The target is D-ribose pyranase from Bacillus cereus.

Target sequence, whose residues carry no prefix: MKKHGVLNSEIAAVLASLGHTDTIVIADCGLPIPDGVKRIDLAVEIGKPSFLDVLQVVADDMAIEKVTLAEEVINNNAEVNKEIELKLIEPAFEYVSHEQFKEHTKKAKAIIRTGEATPYANVILHAGVIF

Starting antibody Fv, numbered sequentially along its heavy (H:) and light (L:) chains: VH: QITLKESGPTLVKPTQTLTLTCTVSGFSLSQHVVHWIRQPPGKALEWLGVILRISPTDYNAAFMSRLTITKDNSKNQVVLTMNNMDPVDTATYYCARFGSKGPAFAYWGQGTLVTVSS VL: DIQMTQSPSSLSASVGDRVTITCKASQDISSDLAWYQQKPGKAPKLLIYDASTRHTGVPDRFSGSGYGTDFTFTISSLQPEDIATYFCQQYLRTPYTFGQGTKLEIK

Folding the sequences together gives this model.
Amino acid sequence: MKKHGVLNSEIAAVLASLGHTDTIVIADCGLPIPDGVKRIDLAVEIGKPSFLDVLQVVADDMAIEKVTLAEEVINNNAEVNKEIELKLIEPAFEYVSHEQFKEHTKKAKAIIRTGEATPYANVILHAGVIF
Amino acid sequence: QITLKESGPTLVKPTQTLTLTCTVSGFSLSQHVVHWIRQPPGKALEWLGVILRISPTDYNAAFMSRLTITKDNSKNQVVLTMNNMDPVDTATYYCARFGSKGPAFAYWGQGTLVTVSS
Amino acid sequence: DIQMTQSPSSLSASVGDRVTITCKASQDISSDLAWYQQKPGKAPKLLIYDASTRHTGVPDRFSGSGYGTDFTFTISSLQPEDIATYFCQQYLRTPYTFGQGTKLEIK
Repeated sequence: MKKHGVLNSEIAAVLASLGHTDTIVIADCGLPIPDGVKRIDLAVEIGKPSFLDVLQVVADDMAIEKVTLAEEVINNNAEVNKEIELKLIEPAFEYVSHEQFKEHTKKAKAIIRTGEATPYANVILHAGVIF
Repeated sequence: QITLKESGPTLVKPTQTLTLTCTVSGFSLSQHVVHWIRQPPGKALEWLGVILRISPTDYNAAFMSRLTITKDNSKNQVVLTMNNMDPVDTATYYCARFGSKGPAFAYWGQGTLVTVSS
Repeated sequence: DIQMTQSPSSLSASVGDRVTITCKASQDISSDLAWYQQKPGKAPKLLIYDASTRHTGVPDRFSGSGYGTDFTFTISSLQPEDIATYFCQQYLRTPYTFGQGTKLEIK
């Protein structure tokens, strides 16, 4: 049994394969997932797992240099935006329209779907380096 | 070199307003956030709040009716204002910042003891 | 709010002893836990973050372990300069909360 890090085998495999600037997405339950993008569906029921729980586990196991959010999150889900800001210290923050956010997800290596049912609770994580 | 330093009055009378200034150096307030934390003598640390870059200021609900945190990026200052001081508010007040590796407080000011008494 | 309960509240040990301090969270905080050392009249010093990761420059004798609600801080071989109060802190979500501290003395 693993002693540390992400236990989910699909997430662990994706994280281990990331190159510099590759992206992954952590999404609420409503975000459209484009055809051709790997879907890692964790949703069990509404609210489970939460977006912030999944973000915490992934962020603890991934080098992140930049994050992209929908600008709509700032006013429509202030609590989620605040907790992202407090948890992700070193990455640069980029805000784009939700429509542009959805376009950017087409290039993601995987989209991790959570059970989160609050609006705009989505983040694109851009892989950094450890050296 | 990253530093934080608290300044302001060390003695305040009950009902007065406390104003403390945290002056920072070695980093930009546009890139990093500063938290306020206090420690009553011989007691646990209490987190008071944080002024954020993007989100509204976040306050500990226990203090939020009396507490205002503001900042001036050009002066490298974060200001704590606490109204209606009471003797139970006697504590050492710290400003602190997270380290680069996670949301744990790697950088602290030296602290300033504020005594509230007649 | 997440309550952090620390034990023991005070501890006496001899130089070279193994010292263990525990911290319990009132709810699951995964590994979002830090340990601090505080000497009289000084600000806290970060020792451990992410439950088990030593902060830069912290000696190898300091270690942490745990996940979820139960956490342990260990000094493998107590040194004279380790006289201090030690605190845990959760940082899963605001308001951040701290244990009441363990005062460590050398007998």

All structures here are computed models, and the outcomes drawn from them are predictions rather than measurements.

The first design puts tyrosine in place of H:Pro103, alanine in place of L:Ser30 and aspartate in place of L:Leu92, and is predicted to be slightly harmful. In CDR-H3, the tyrosine keeps proline's contact with Ile89, reaches Gln56, Leu86 and Lys87, and hydrogen-bonds to the Lys87 backbone. The alanine loses a faint contact with Gln56, and the aspartate lies near the like-charged Asp53. Repulsion may offset the added packing, but the swaps cannot be judged separately. The start remains the parent sequence, which is replaced only when a design improves on it.

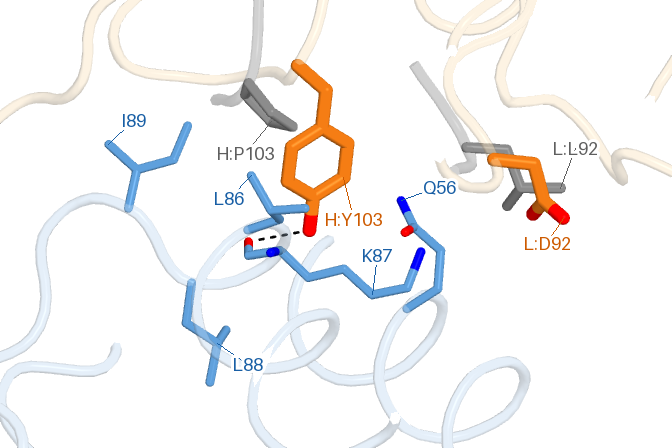
Tyrosine in place of H:Pro103 and aspartate in place of L:Leu92 near Gln56, Leu86, Lys87 and Ile89, with old side chains gray, new ones orange and target residues blue. Each close-up shows one of several predicted models, with close polar atoms joined by dashes; the description keeps to bonds found in a majority of the models.

Lysine in place of L:Arg93, in CDR-L3, is predicted to be harmless but no help. Both side chains are positive and only graze Glu83, so the local chemistry changes little.

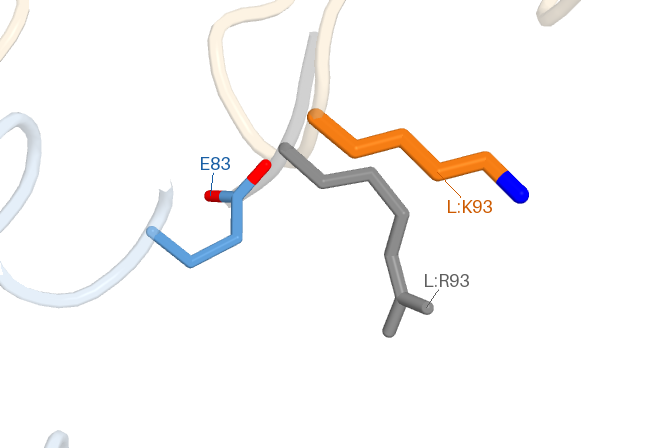
Lysine in place of L:Arg93, with Glu83.

Glutamate in place of H:Asp58, in CDR-H2, is predicted to do slight harm. Either acid rests against Lys82 and forms a salt bridge with it. The longer side chain may disturb its surroundings, since H:Leu52 loses contact with Lys82 and CDR-H3 loses packing against Leu86 and Glu90.

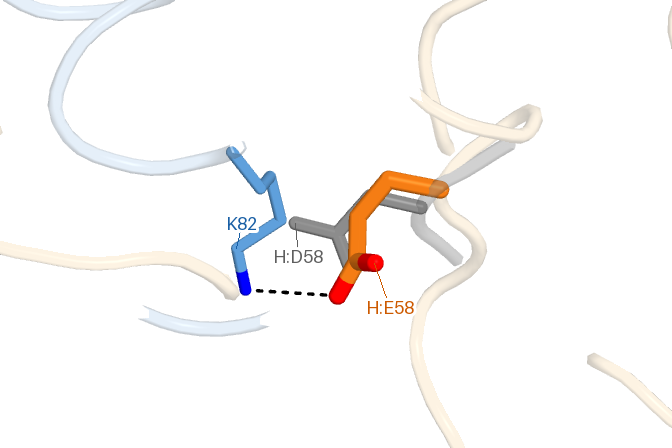
Glutamate in place of H:Asp58, with Lys82.

Reversing the charge, with lysine in place of H:Asp58, is predicted to be harmless. The Lys82 salt bridge disappears and the antibody adopts a different pose, in which the lysine merely brushes Leu86 and Ile89. This design therefore says little about the bridge's value in the original pose.

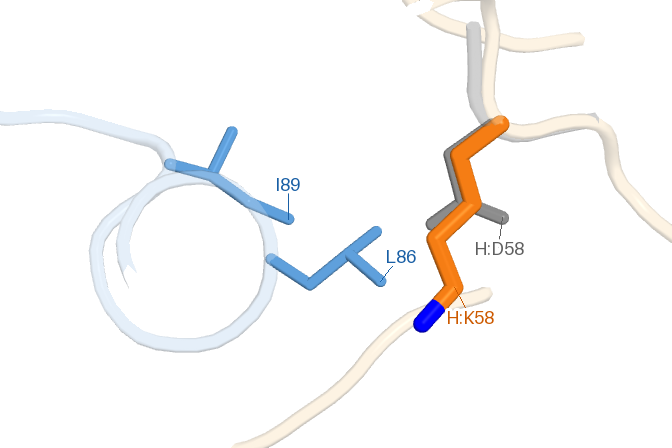
Lysine in place of H:Asp58 near Leu86 and Ile89, with the old binder laid onto the new pose.

Serine in place of H:Phe98, in CDR-H3, is predicted to be slightly helpful. The phenyl ring lies against Leu86 and Ile89, whereas the small polar serine only just reaches Ile89. The contacts do not explain the gain. The swap enters the parent sequence.

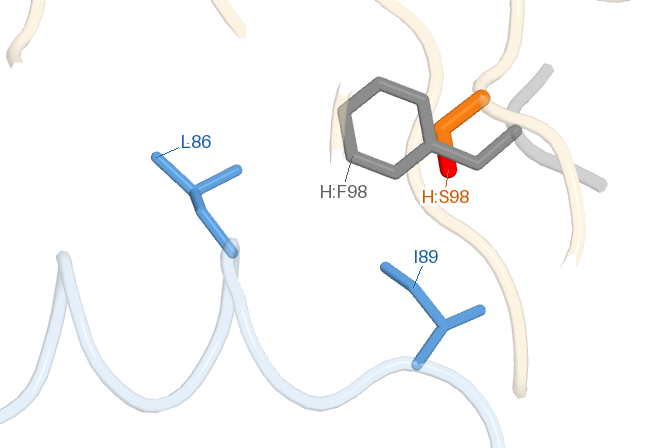
Serine in place of H:Phe98, with Leu86 and Ile89.

With tyrosine in place of H:Ser100, the predicted effect is neutral. The serine contacts and hydrogen-bonds to Glu90, while the tyrosine does the same with Glu65 in a shifted pose. One acidic partner is traded for another, and the serine stays.

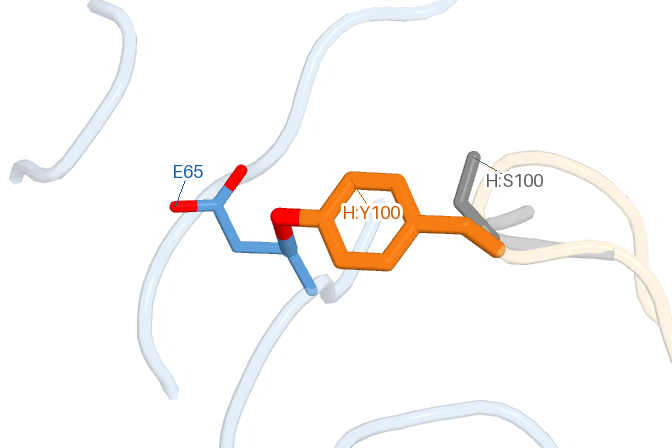
Tyrosine in place of H:Ser100 near Glu65, with the old binder laid onto the new pose.

Asparagine in place of L:Arg93 is predicted to be helpful. In the current parent sequence, the arginine leans on target Leu52 but sits close to the positive Lys87. The neutral asparagine makes only a glancing contact with Glu83. Relief of repulsion is a plausible reason, consistent with the earlier lack of benefit from lysine. Elsewhere, H:Gln31 gains contact with Ala92 and H:Arg53 gains a hydrogen bond to the Leu88 backbone. The swap is carried forward.

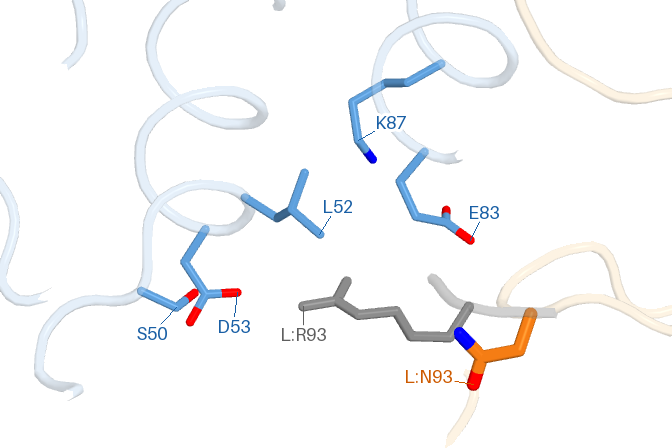
Asparagine in place of L:Arg93, with target Leu52, Glu83 and Lys87.

Tryptophan in place of H:Ile54, in CDR-H2, is predicted to be harmless. The indole meets Ile74 and Tyr95 just as isoleucine does. This hydrophobic patch appears to accept extra bulk without rewarding it, and the swap is not kept.

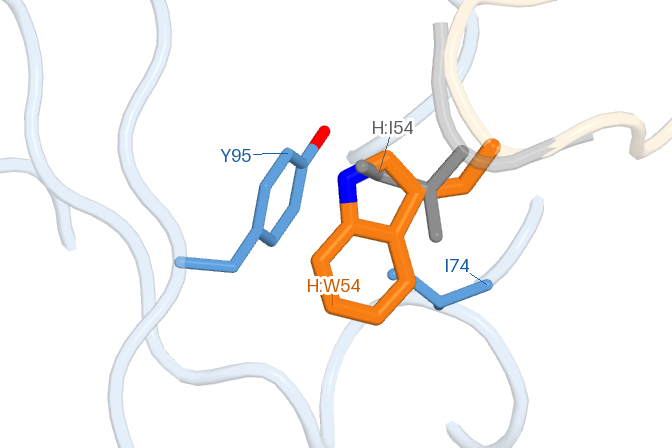
Tryptophan in place of H:Ile54, with Ile74 and Tyr95.

In CDR-H1, tryptophan in place of H:His32 is predicted to be harmful. It turns a marginal contact with Ile89 into packing, but H:Gln31, H:Arg53 and H:Ser100 lose their packing against Ala92, Glu85 and Glu90, respectively. Accommodating the large ring may cost more than its own contact returns.

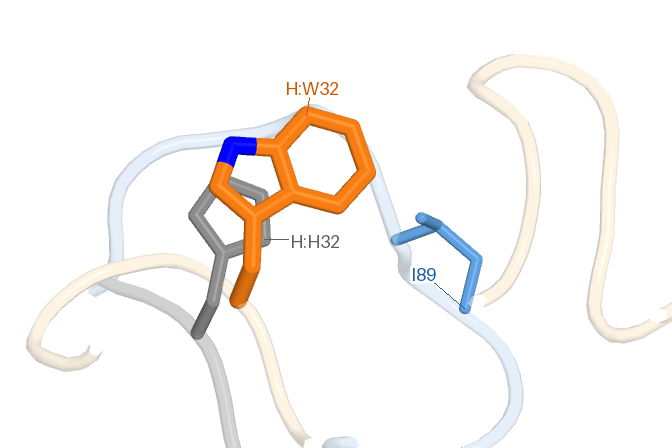
Tryptophan in place of H:His32, with Ile89.

Tyrosine in place of H:Arg53, in CDR-H2, is predicted to be very harmful. The arginine forms a salt bridge with Glu85, hydrogen-bonds to the backbones of Glu85 and Leu88, and lies against Glu85 and Phe93. Tyrosine retains only the packing against Glu85 and the hydrogen bond from its own backbone to that residue, and the pose shifts. The likely cause is that a neutral phenol cannot supply the charge and hydrogen-bond donors of a guanidinium group.

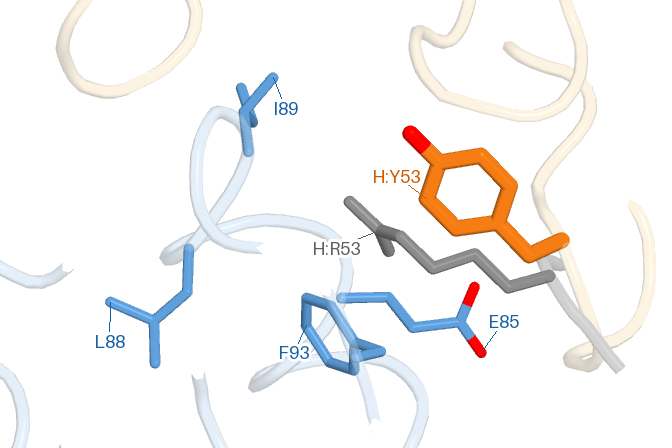
Tyrosine in place of H:Arg53, with Glu85, Leu88, Ile89 and Phe93.

Tyrosine in place of H:Ser100, now on the parent sequence carrying L:Asn93, is predicted to be harmful, though with some doubt. This time the ring stays against Glu90, as the serine does. L:Thr94 loses its hydrogen bond to Lys82 while salt bridges form elsewhere, so the contacts offer no clear cause.

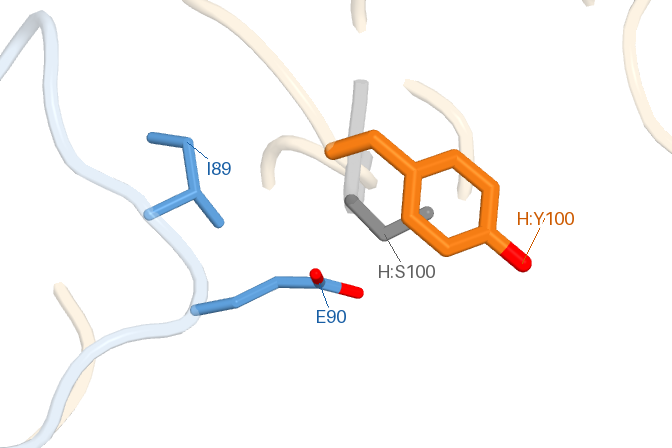
Tyrosine in place of H:Ser100, with Ile89 and Glu90.

Harm is predicted for phenylalanine in place of H:Gln31, in CDR-H1. The glutamine rests on Ala92 and hydrogen-bonds to the Phe93 backbone, whereas the ring does neither and only skims Ile89. H:Arg53 also loses its bond to the Leu88 backbone. A nonpolar side chain may be a poor match for this stretch of accessible target backbone.

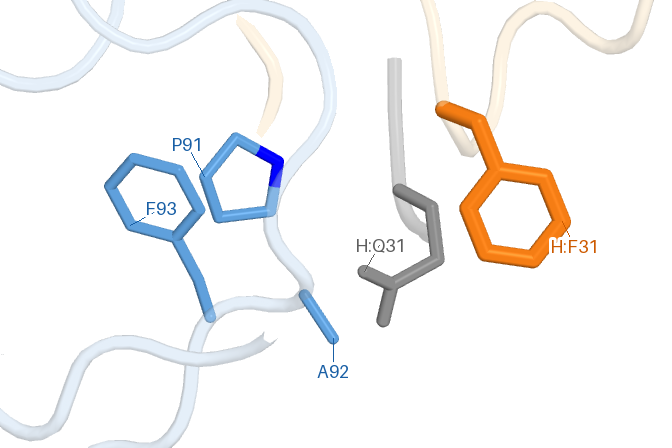
Phenylalanine in place of H:Gln31, with Pro91, Ala92 and Phe93.

Asparagine in place of H:Gln31 is predicted to be harmless. The shorter amide also gives up Ala92 and Phe93, so losing those contacts cannot alone explain the phenylalanine result. New interactions may compensate, including a salt bridge from H:Arg97 to Glu90. The parent sequence keeps glutamine.

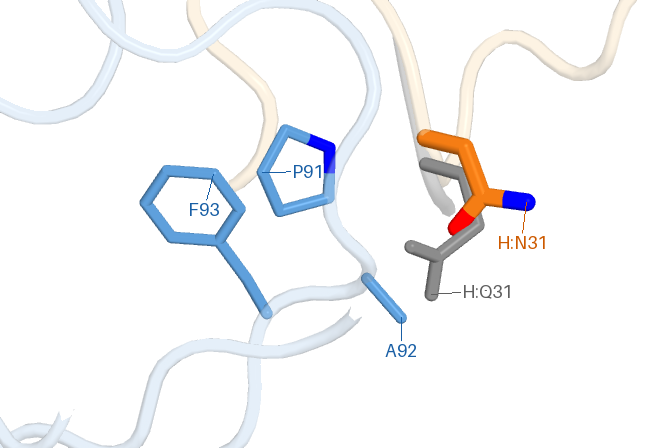
Asparagine in place of H:Gln31, with Pro91, Ala92 and Phe93.

The next design combines leucine in place of H:Ile54, alanine in place of L:Thr94 and isoleucine in place of L:Tyr96, and is predicted to be helpful. Leucine preserves the packing against Ile74 and Tyr95. In CDR-L3, the alanine gives up threonine's hydrogen bond to Lys82, and the isoleucine loses tyrosine's faint contact with Leu86. Elsewhere, H:Lys101 gains a salt bridge with Asp60, but that bridge also appears in designs that bring no benefit. The gain has no evident cause and cannot be assigned to one swap. All three join the parent sequence.

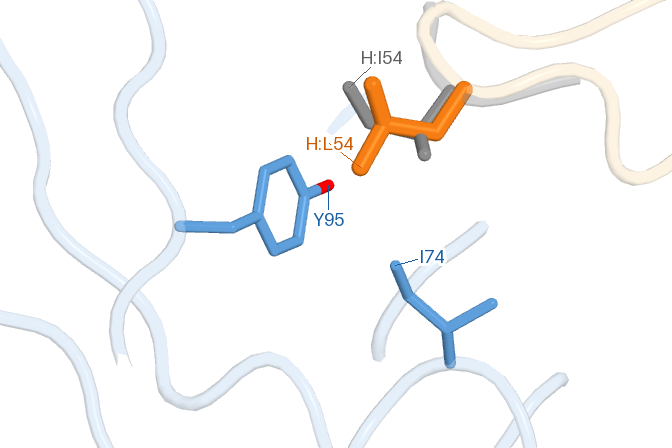
Leucine in place of H:Ile54, with Ile74 and Tyr95.

Valine in place of H:Gln31 is predicted to be harmful. It loses Ala92 and Phe93 and finds no stable partner, while H:Leu54 and H:Pro56 come away from Ile74. Taken with phenylalanine and asparagine, this suggests that the position prefers a polar amide to a hydrophobic group.

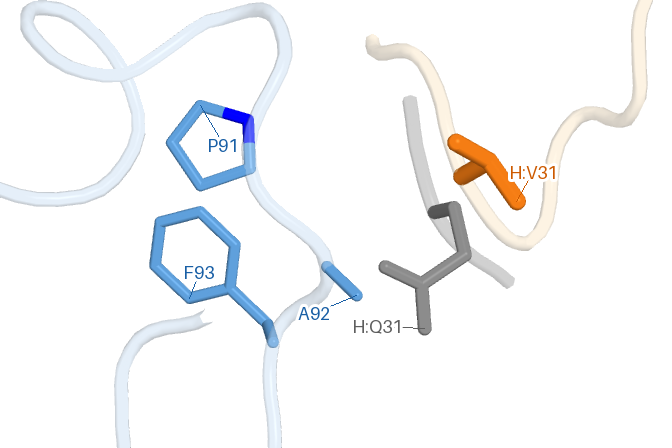
Valine in place of H:Gln31, with Pro91, Ala92 and Phe93.

For isoleucine in place of H:Pro103, the prediction is slight harm. Isoleucine packs against Leu86, which proline hardly reaches, but H:Pro56 loses contact with Ile74. Proline's rigid ring may help shape CDR-H3, which would also fit the earlier design containing tyrosine here.

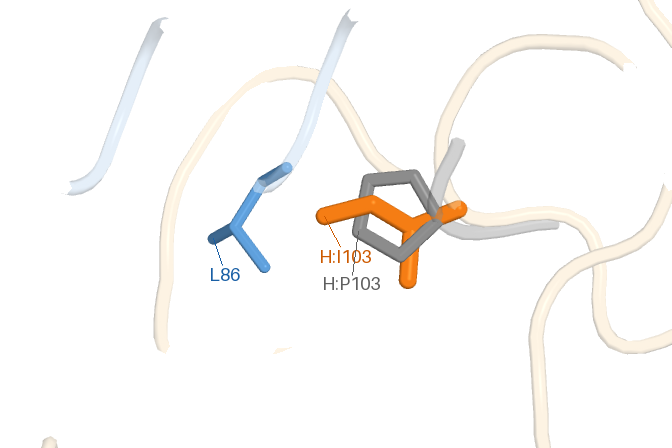
Isoleucine in place of H:Pro103, with Leu86.

Arginine in place of H:Leu54 is predicted to be slightly helpful. It maintains the contacts with Ile74 and Tyr95 and adds a salt bridge with Glu71. Its hydrocarbon stem probably serves the hydrophobic patch while its tip supplies a charge that isoleucine, leucine and tryptophan lack. This design becomes the parent sequence.

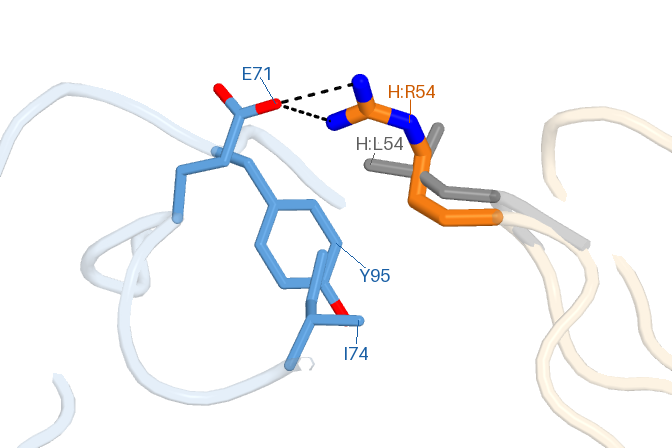
Arginine in place of H:Leu54, with Glu71, Ile74 and Tyr95.

In CDR-L3, tryptophan in place of L:Ala94 is predicted to be harmful. Alanine only grazes Lys82, whereas the indole settles on Leu86 and Ile89 and the pose shifts. H:Ser98 loses Ile89, and H:Arg53 loses its hydrogen bond to the Glu85 backbone. The rigid ring seems to win its contacts at the heavy chain's expense.

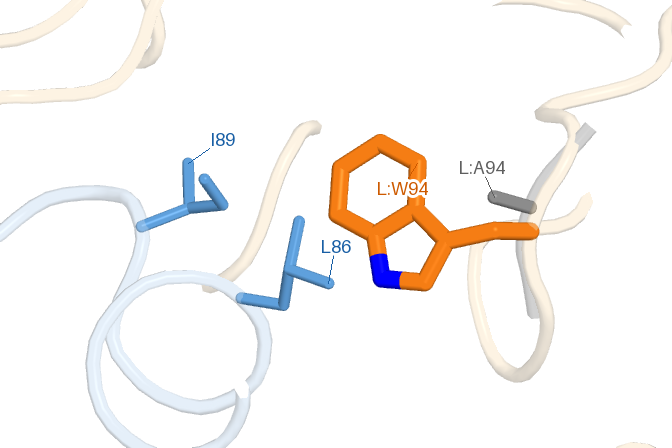
Tryptophan in place of L:Ala94 near Leu86 and Ile89, with the old binder laid onto the new pose.

Arginine in place of L:Ala94 is predicted to be harmless, with no gain. Reaching much farther than alanine, it forms salt bridges with Glu79 and Glu83 and lies against Leu86. Flexibility may let it fit more easily than tryptophan, while the cost of ordering and desolvating it may cancel the new attractions. The alanine stays.

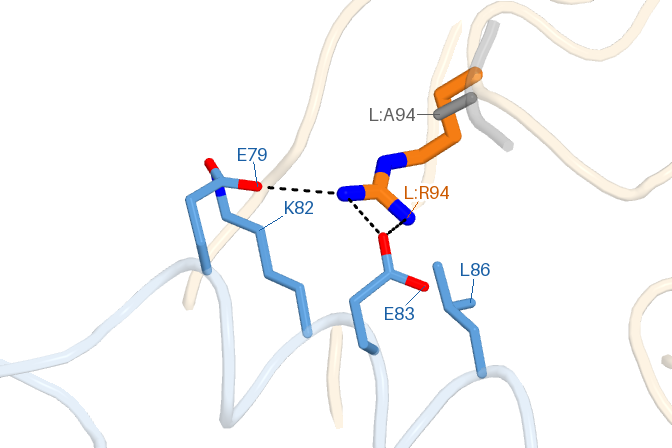
Arginine in place of L:Ala94, with Glu79, Lys82, Glu83 and Leu86.

The best design overall is: VH: QITLKESGPTLVKPTQTLTLTCTVSGFSLSQHVVHWIRQPPGKALEWLGVILRRSPTDYNAAFMSRLTITKDNSKNQVVLTMNNMDPVDTATYYCARSGSKGPAFAYWGQGTLVTVSS VL: DIQMTQSPSSLSASVGDRVTITCKASQDISSDLAWYQQKPGKAPKLLIYDASTRHTGVPDRFSGSGYGTDFTFTISSLQPEDIATYFCQQYLNAPITFGQGTKLEIK

It differs from the start by H:Arg54, H:Ser98, L:Asn93, L:Ala94 and L:Ile96. Together these swaps are predicted to be very helpful, and the interface is modelled with confidence.

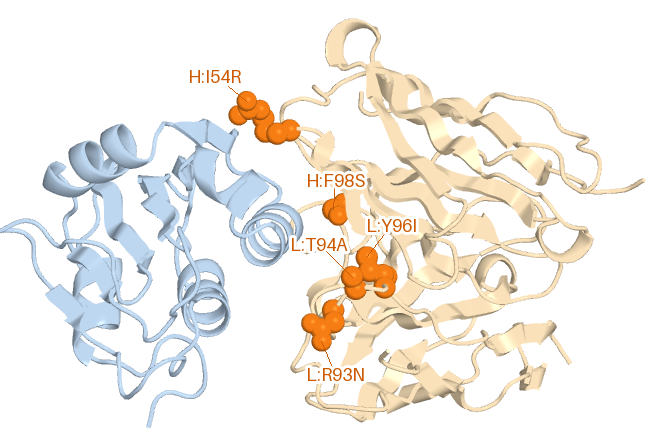
The whole final complex, with the target pale blue, the binder pale orange and side chains that differ from the start as orange spheres.

The predictions favor a binder that grips the target's Lys82 to Glu85 helical stretch, and the loop and strand beyond it, mainly through CDR-H2. The clearest preference is for H:Arg53, which pairs with Glu85 and bonds to the target backbone. H:Arg54 combines packing against Ile74 and Tyr95 with a positive charge for Glu71, while the hydrophobic H:Leu52 and the short acid H:Asp58 meet Lys82. Around this core, the models favor an amide such as H:Gln31 near Phe93, the small H:Ser98 and H:Ser100 against Ile89 and Glu90, and retention of H:Pro103. H:Lys101 pairs with Asp60, although no swap tests it. In the light chain, the neutral L:Asn93 is preferred to a positive charge near Lys87.

The predictions argue against tyrosine in place of H:Arg53, hydrophobic replacements for H:Gln31, and tryptophan in place of H:His32 or L:Ala94. No design that adds bulk against Leu86 or Ile89 is predicted to help, so a new contact there is best weighed against what it displaces.